Interviewer: The target is bacterial hypoxanthine phosphoribosyltransferase: MEQHHISVMISEEEIEKRVCELAAQISSDFAGETVKLICILKGSAFFACELAKRITVPVMIDFMQVSSYGSGTVSSGTVQIKKDLDEPLKDENVIIVEDIIDSGNTLSRLVPMLQERGPKDLRICTLLSKPERREVEIDVAYNGFEIPDKFVVGYGLDYDQHYRNLPYVGVIESE

The starting minibinder is: VTPTQRFNNYLREYQAYDAAVDRRHGDGPPTPAEQAELARFRRRMLELFADIIEAVDAELGGDDDDSMAQFVAFLRQMRN

Folding the sequences together gives this model.
Amino acid sequence: MEQHHISVMISEEEIEKRVCELAAQISSDFAGETVKLICILKGSAFFACELAKRITVPVMIDFMQVSSYGSGTVSSGTVQIKKDLDEPLKDENVIIVEDIIDSGNTLSRLVPMLQERGPKDLRICTLLSKPERREVEIDVAYNGFEIPDKFVVGYGLDYDQHYRNLPYVGVIESE
Amino acid sequence: VTPTQRFNNYLREYQAYDAAVDRRHGDGPPTPAEQAELARFRRRMLELFADIIEAVDAELGGDDDDSMAQFVAFLRQMRN
């Protein structure tokens, strides 16, 4: 089962500090207002929950599961909503919460779809970003960590459904 | 009341309590009793969050693997 060597890239303590910083930024930016977090399942669930606990303005959370529709190895340029939001977005201050952004293709298609629902504001927050993998321009308002192009697991991120429960972000080492 | 609405209602209660603690102490730390209550809110929020994930899995008809059930179990094991 645990045949991979995993090295710690971002410790539990580093993540805790950064999550507190991001929550403070969001709270300051939306002082006197309400924020709605959109948790993109499954990987962002832990990060979204920890973020919501630390935001000091009124906060609500909703959940969405999406996939890139396409056959084979090529993205089709469309997004399928597998589980849609329970509540409308009209006039809400909305923050999409992701675990990691690499190419940005899924979010570049999802953002316009959500904008059509009439939010007051729509921003992106991510725990991890791989800017070297970016294929489209994406405005990330709240960025946790920029990381090199390595395969990471933990803190909700998986490899074949394993390692999500690691309290840190680790790198799977080849061997 | 949906699991999402239940979680959001509880989150609002947590925020109100946390704000009241901050008003009582300014820069000072919460009392031990307040720390215990904040921990209770945190544990309950994880339980409600797991309920949401479980409900989403049921809505989608379940996957072939048990990754969602494992994730729910993980969330429910997390404390404070």

Designer: All structures and outcomes here are computed predictions, and none has been confirmed by experiment.

Interviewer: What does the first step, F to I at position 71 of the binder, do?

Designer: It gives a large predicted gain and becomes the baseline. On helix 3, phenylalanine rests against the target's A45, whereas isoleucine meets K42 and R164. The binder's Q70 also gains a hydrogen bond to the backbone of target Q161. The smaller, branched side chain may let this helix settle more snugly.

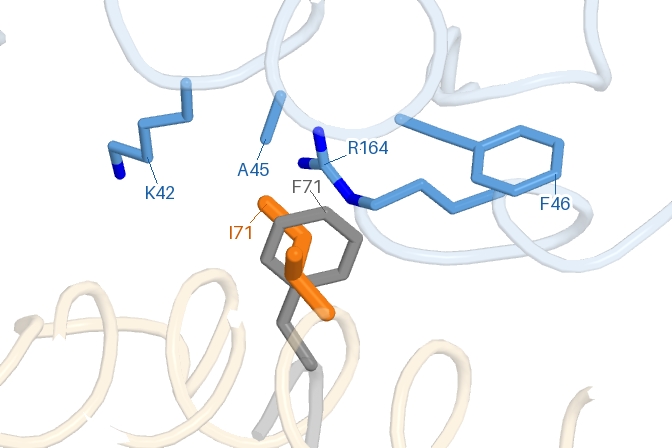
F to I at position 71, with the old side chain gray, the new one orange, and target K42, A45, F46 and R164 blue. Throughout, dashed lines are the polar contacts of just the one model drawn; the text goes by what most predictions agree on, which may be fewer bonds.

Interviewer: What about Q to M at position 15 with E to K at position 59?

Designer: The pair strongly underperforms in silico and is dropped. Binder Q15, on helix 1, hydrogen bonds to the target backbone at I55 and V57, while E59 only grazes target K83. Methionine cannot replace those amide bonds, a plausible cause, but the variant has no reliable placement to inspect.

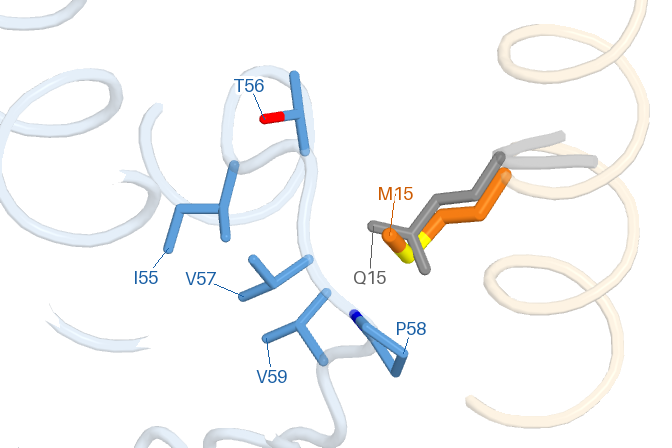
Q to M at position 15, beside target residues I55 through V59.

Interviewer: And L to E at position 11 with L to M at position 46?

Designer: That is a large predicted loss, so the baseline stays. Binder L11 lies against target A52 and V59. Glutamate keeps V59 and bonds to its backbone, but loses A52, and binder Q15 loses its bonds to target I55 and V57. Methionine meets target K53. Burying a charge probably costs more than the new contacts return.

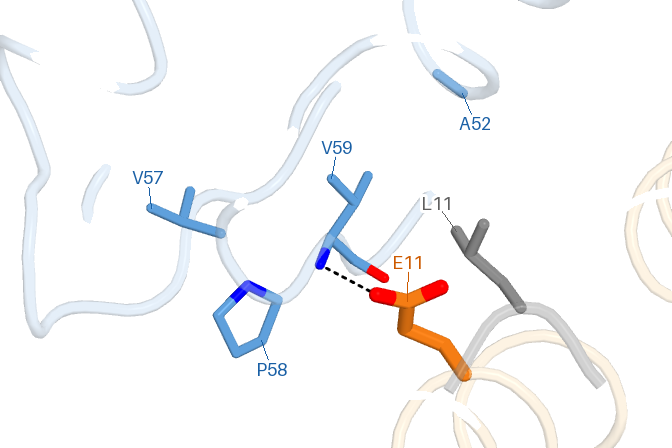
L to E at position 11, near target A52 and V59.

Interviewer: How does L to W at position 60 fare?

Designer: It is expected to hurt badly and is not kept. Leucine on helix 2 touches target K83, and tryptophan adds L41 and Q65. The contacts alone don't explain the loss, though the ring may be too bulky.

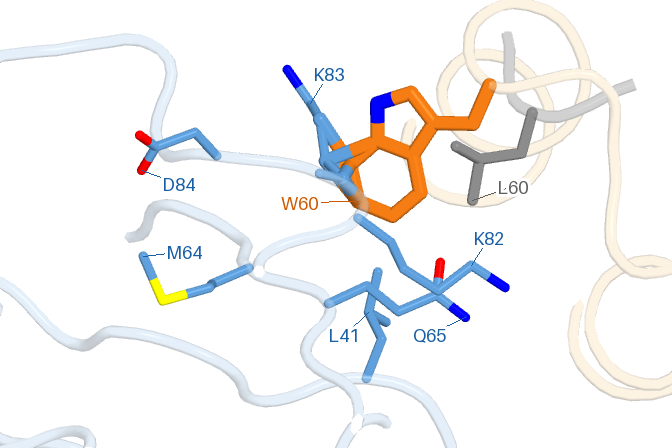
L to W at position 60, near target L41, Q65 and K83.

Interviewer: What happens with T to Y at position 4?

Designer: The predicted effect is strongly negative, so threonine stays. Its hydroxyl, early in helix 1, bonds to target D86. With tyrosine, the binder's placement becomes uncertain, perhaps because this spot cannot accommodate a large side chain.

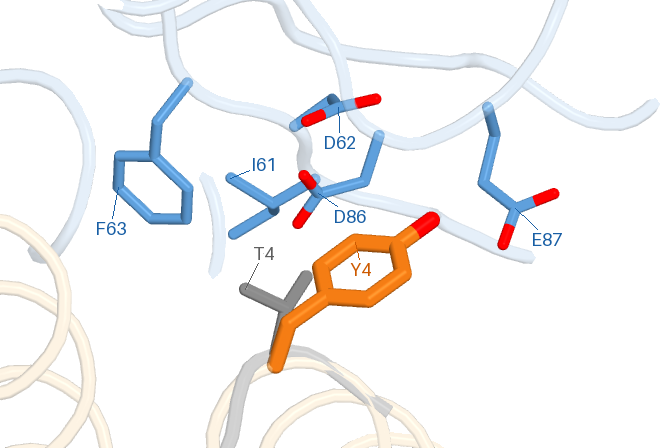
T to Y at position 4, near target D62, D86 and E87.

Interviewer: Take I to L at position 71 with M to P at position 78.

Designer: Together they underperform in silico and are set aside. Leucine trades target K42 and R164 for A45, resembling the earlier phenylalanine. Proline, in the binder's tail, gives up methionine's contact with target F46. Either change could be responsible.

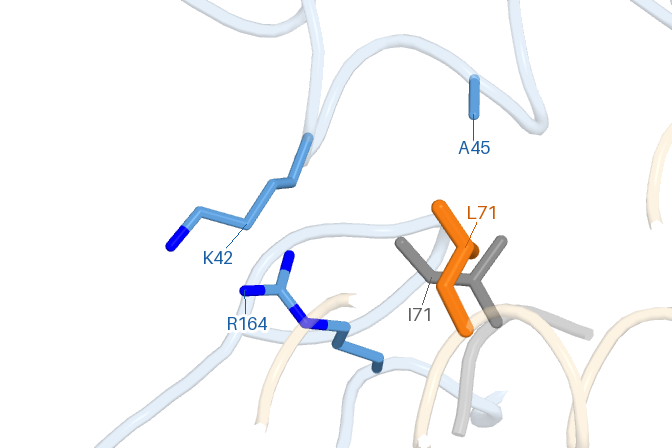
I to L at position 71, with target K42, A45 and R164.

Interviewer: What does V to I at position 56 do?

Designer: It is expected to help, and joins the baseline. This helix 2 residue keeps its contacts with target L41 and K83 and now reaches F63. One extra carbon seems to fill a hydrophobic gap.

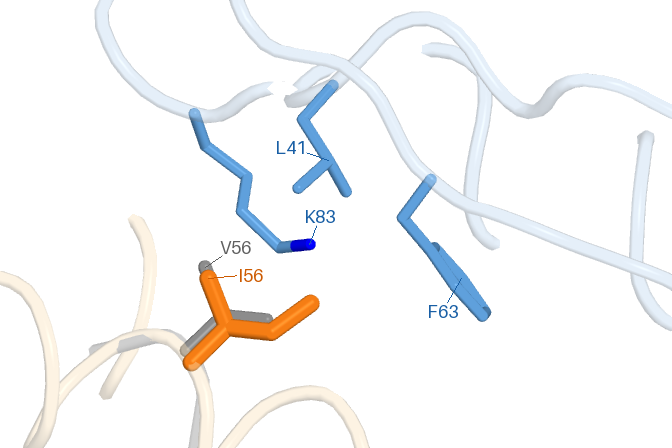
V to I at position 56, with target L41, F63 and K83.

Interviewer: And R to V at position 42 with I to K at position 56?

Designer: The predicted loss is large, and neither is kept. Binder R42 only brushes target K53, whereas I56 sits against target L41, F63 and K83. No dependable arrangement emerges for the variant, but lysine would put a positive charge on a greasy patch beside another lysine, making it the likelier cause.

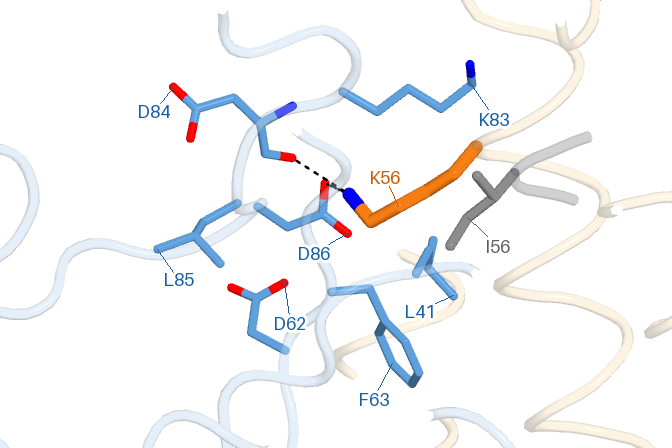
I to K at position 56, near target L41, F63 and K83.

Interviewer: How about D to R at position 22 with F to R at position 74?

Designer: This step outperforms the baseline in silico, so both carry forward. Neither residue at position 22 holds a target contact. On helix 3, arginine lies against target F46 and N165, just as phenylalanine does. The added positive charge may suit this acidic target, but the contacts don't settle the cause.

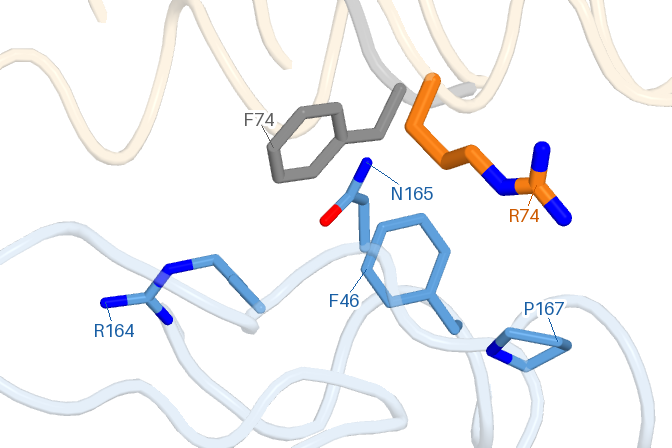
F to R at position 74, near target F46, N165 and P167.

Interviewer: What follows from T to R at position 4 with Q to V at position 15?

Designer: The predicted effect is negative, leaving the baseline in place. Threonine only skims the target here, while arginine forms salt bridges with its D62, D86 and E87. Valine, however, cannot make glutamine's bonds to the target backbone at I55 and V57. Their loss may outweigh the bridges, or arginine's bulk may carry its own cost.

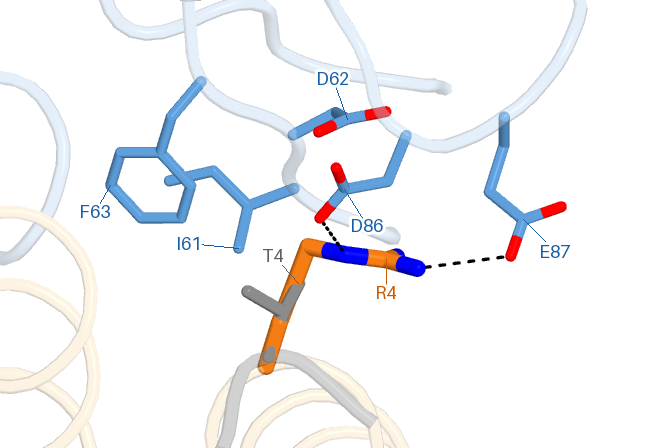
T to R at position 4, with target D62, D86 and E87.

Interviewer: And L to F at position 38 with I to A at position 52?

Designer: The prediction is essentially unchanged, and neither is adopted. Both sit on helix 2. Position 38 has no lasting target contact either way, and alanine still touches target F63, suggesting that isoleucine's bulk is dispensable there.

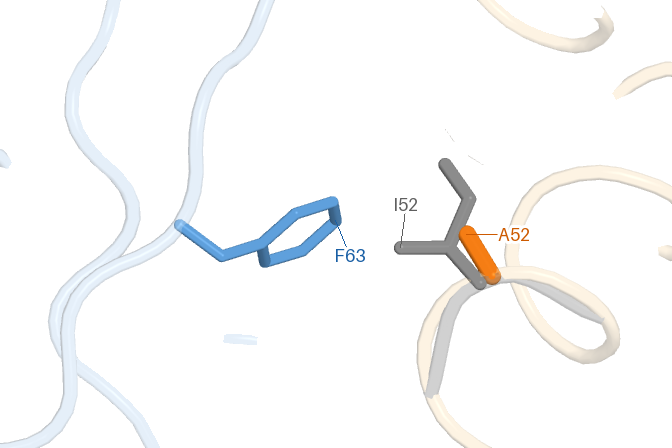
I to A at position 52, beside target F63.

Interviewer: What about R to F at position 42 with L to K at position 75?

Designer: They are expected to hurt greatly and are discarded. Phenylalanine leans on target K53, and lysine, like leucine, meets target F46. But the binder shifts, and its I53, D65 and I71 lose target F63, Q161 and K42, respectively. A charge against the hydrophobic F46 may be what unsettles it, though the pair isn't separated.

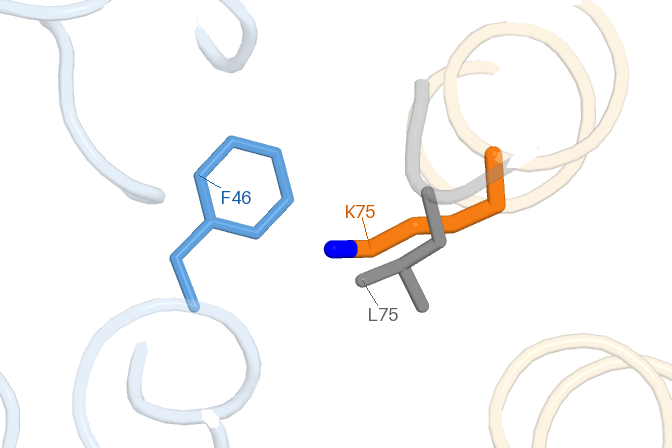
L to K at position 75, beside target F46.

Interviewer: Consider F to R at position 49 with Q to V at position 70.

Designer: That brings a large predicted loss, so the baseline holds. From helix 2, binder F49 spans target A45, C49, I61 and F63, and arginine retains only C49. Valine also forfeits the bond to target Q161's backbone. Both losses plausibly matter, since a charged chain is a poor substitute for a ring on this nonpolar surface.

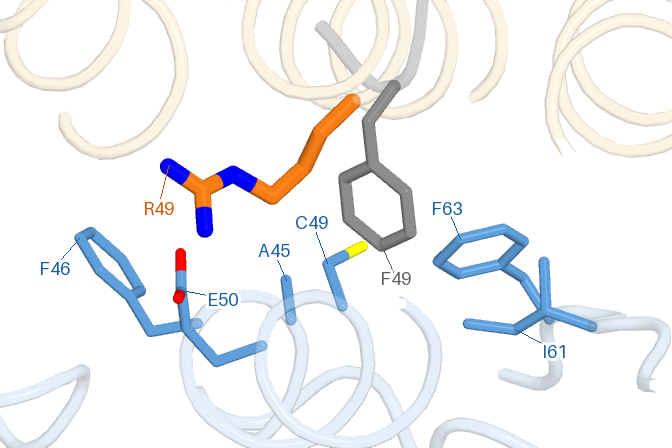
F to R at position 49, among target A45, C49, I61 and F63.

Interviewer: How do D to R at position 18 and D to G at position 65 fare?

Designer: The predicted effect is about neutral, and both aspartates stay. Arginine creates hydrogen bonds from helix 1 to the target backbone at K53 and I55. Glycine, in a binder loop, removes a salt bridge to target K42 and a contact with Q161. The two may cancel.

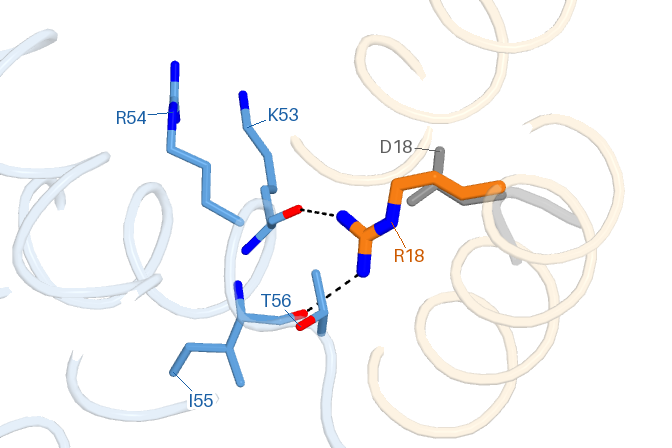
D to R at position 18, near target K53 and I55.

Interviewer: And L to N at position 46 with I to L at position 53?

Designer: The predicted effect is positive, making this the baseline. Both are on helix 2. Where L46 hardly reaches the target, asparagine hydrogen bonds to target K53, which binder Y14 and R42 now also engage. Binder position 53 keeps its contact with target F63. The polar network may explain the gain, but neither change is isolated.

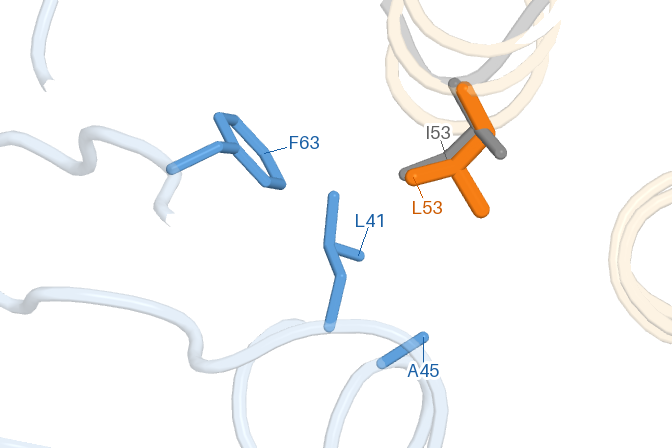
I to L at position 53, near target L41, A45 and F63.

Interviewer: What about Q to Y at position 70 with I to Y at position 71?

Designer: The pair underperforms in silico and is not kept. Binder Y71 adds hydrogen bonds to target R164 and the backbone of K42, G43 and G156. However, binder Y70 loses glutamine's bonds to the target backbone at Q161 and R164, and binder L53 and L60 part from target F63 and K83. Two large rings may pry helix 2 away.

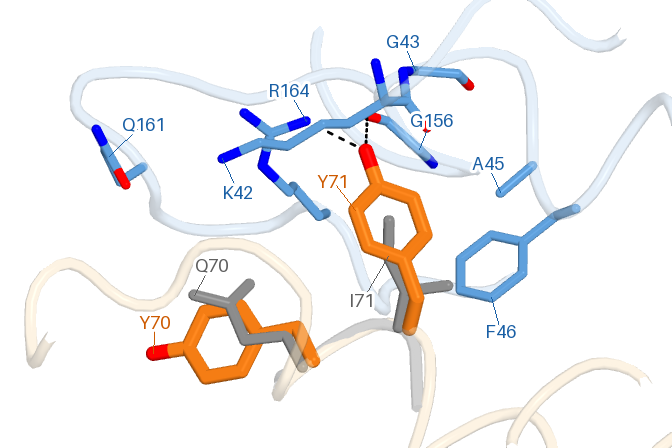
Q to Y at position 70 and I to Y at position 71, near target K42, G156, Q161 and R164.

Interviewer: Which design comes out best overall?

Designer: The one carrying R22, N46, L53, I56, I71 and R74, which far outperforms the start in silico and has a confidently predicted interface: VTPTQRFNNYLREYQAYDAAVRRRHGDGPPTPAEQAELARFRRRMNELFADILEAIDAELGGDDDDSMAQIVARLRQMRN

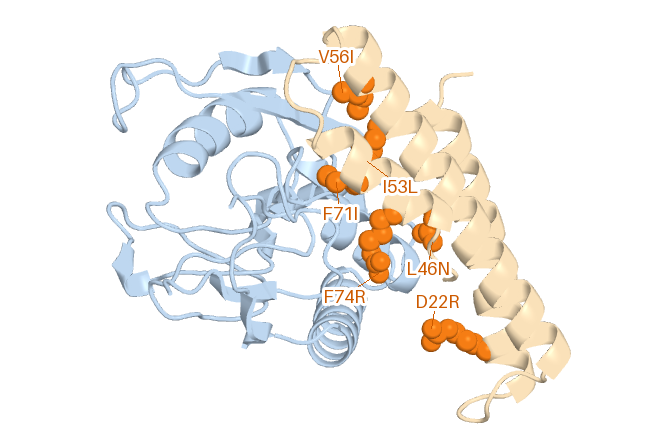
The final complex, with the target pale blue, the binder pale orange and side chains that differ from the start as orange spheres.

Interviewer: So what does this target want from a binder?

Designer: The predictions favor a closely fitted hydrophobic center. That means binder F49, L53 and I56 around target F63, L11 against target A52 and V59, and I71 and L75 at target F46, with compact, branched isoleucine preferred at 71.

Around it, they favor amides: binder Q15 and Q70 bonding to the target backbone, and N46 to target K53. In the final model, binder D65 and R74 also form salt bridges with target K42 and E12, respectively.

They disfavor large rings at binder positions 4, 60 and 71 and, judging from paired changes, charges at 11, 49, 56 and 75 or the loss of Q15. Extra contacts alone do not ensure a predicted gain, especially when existing ones are sacrificed.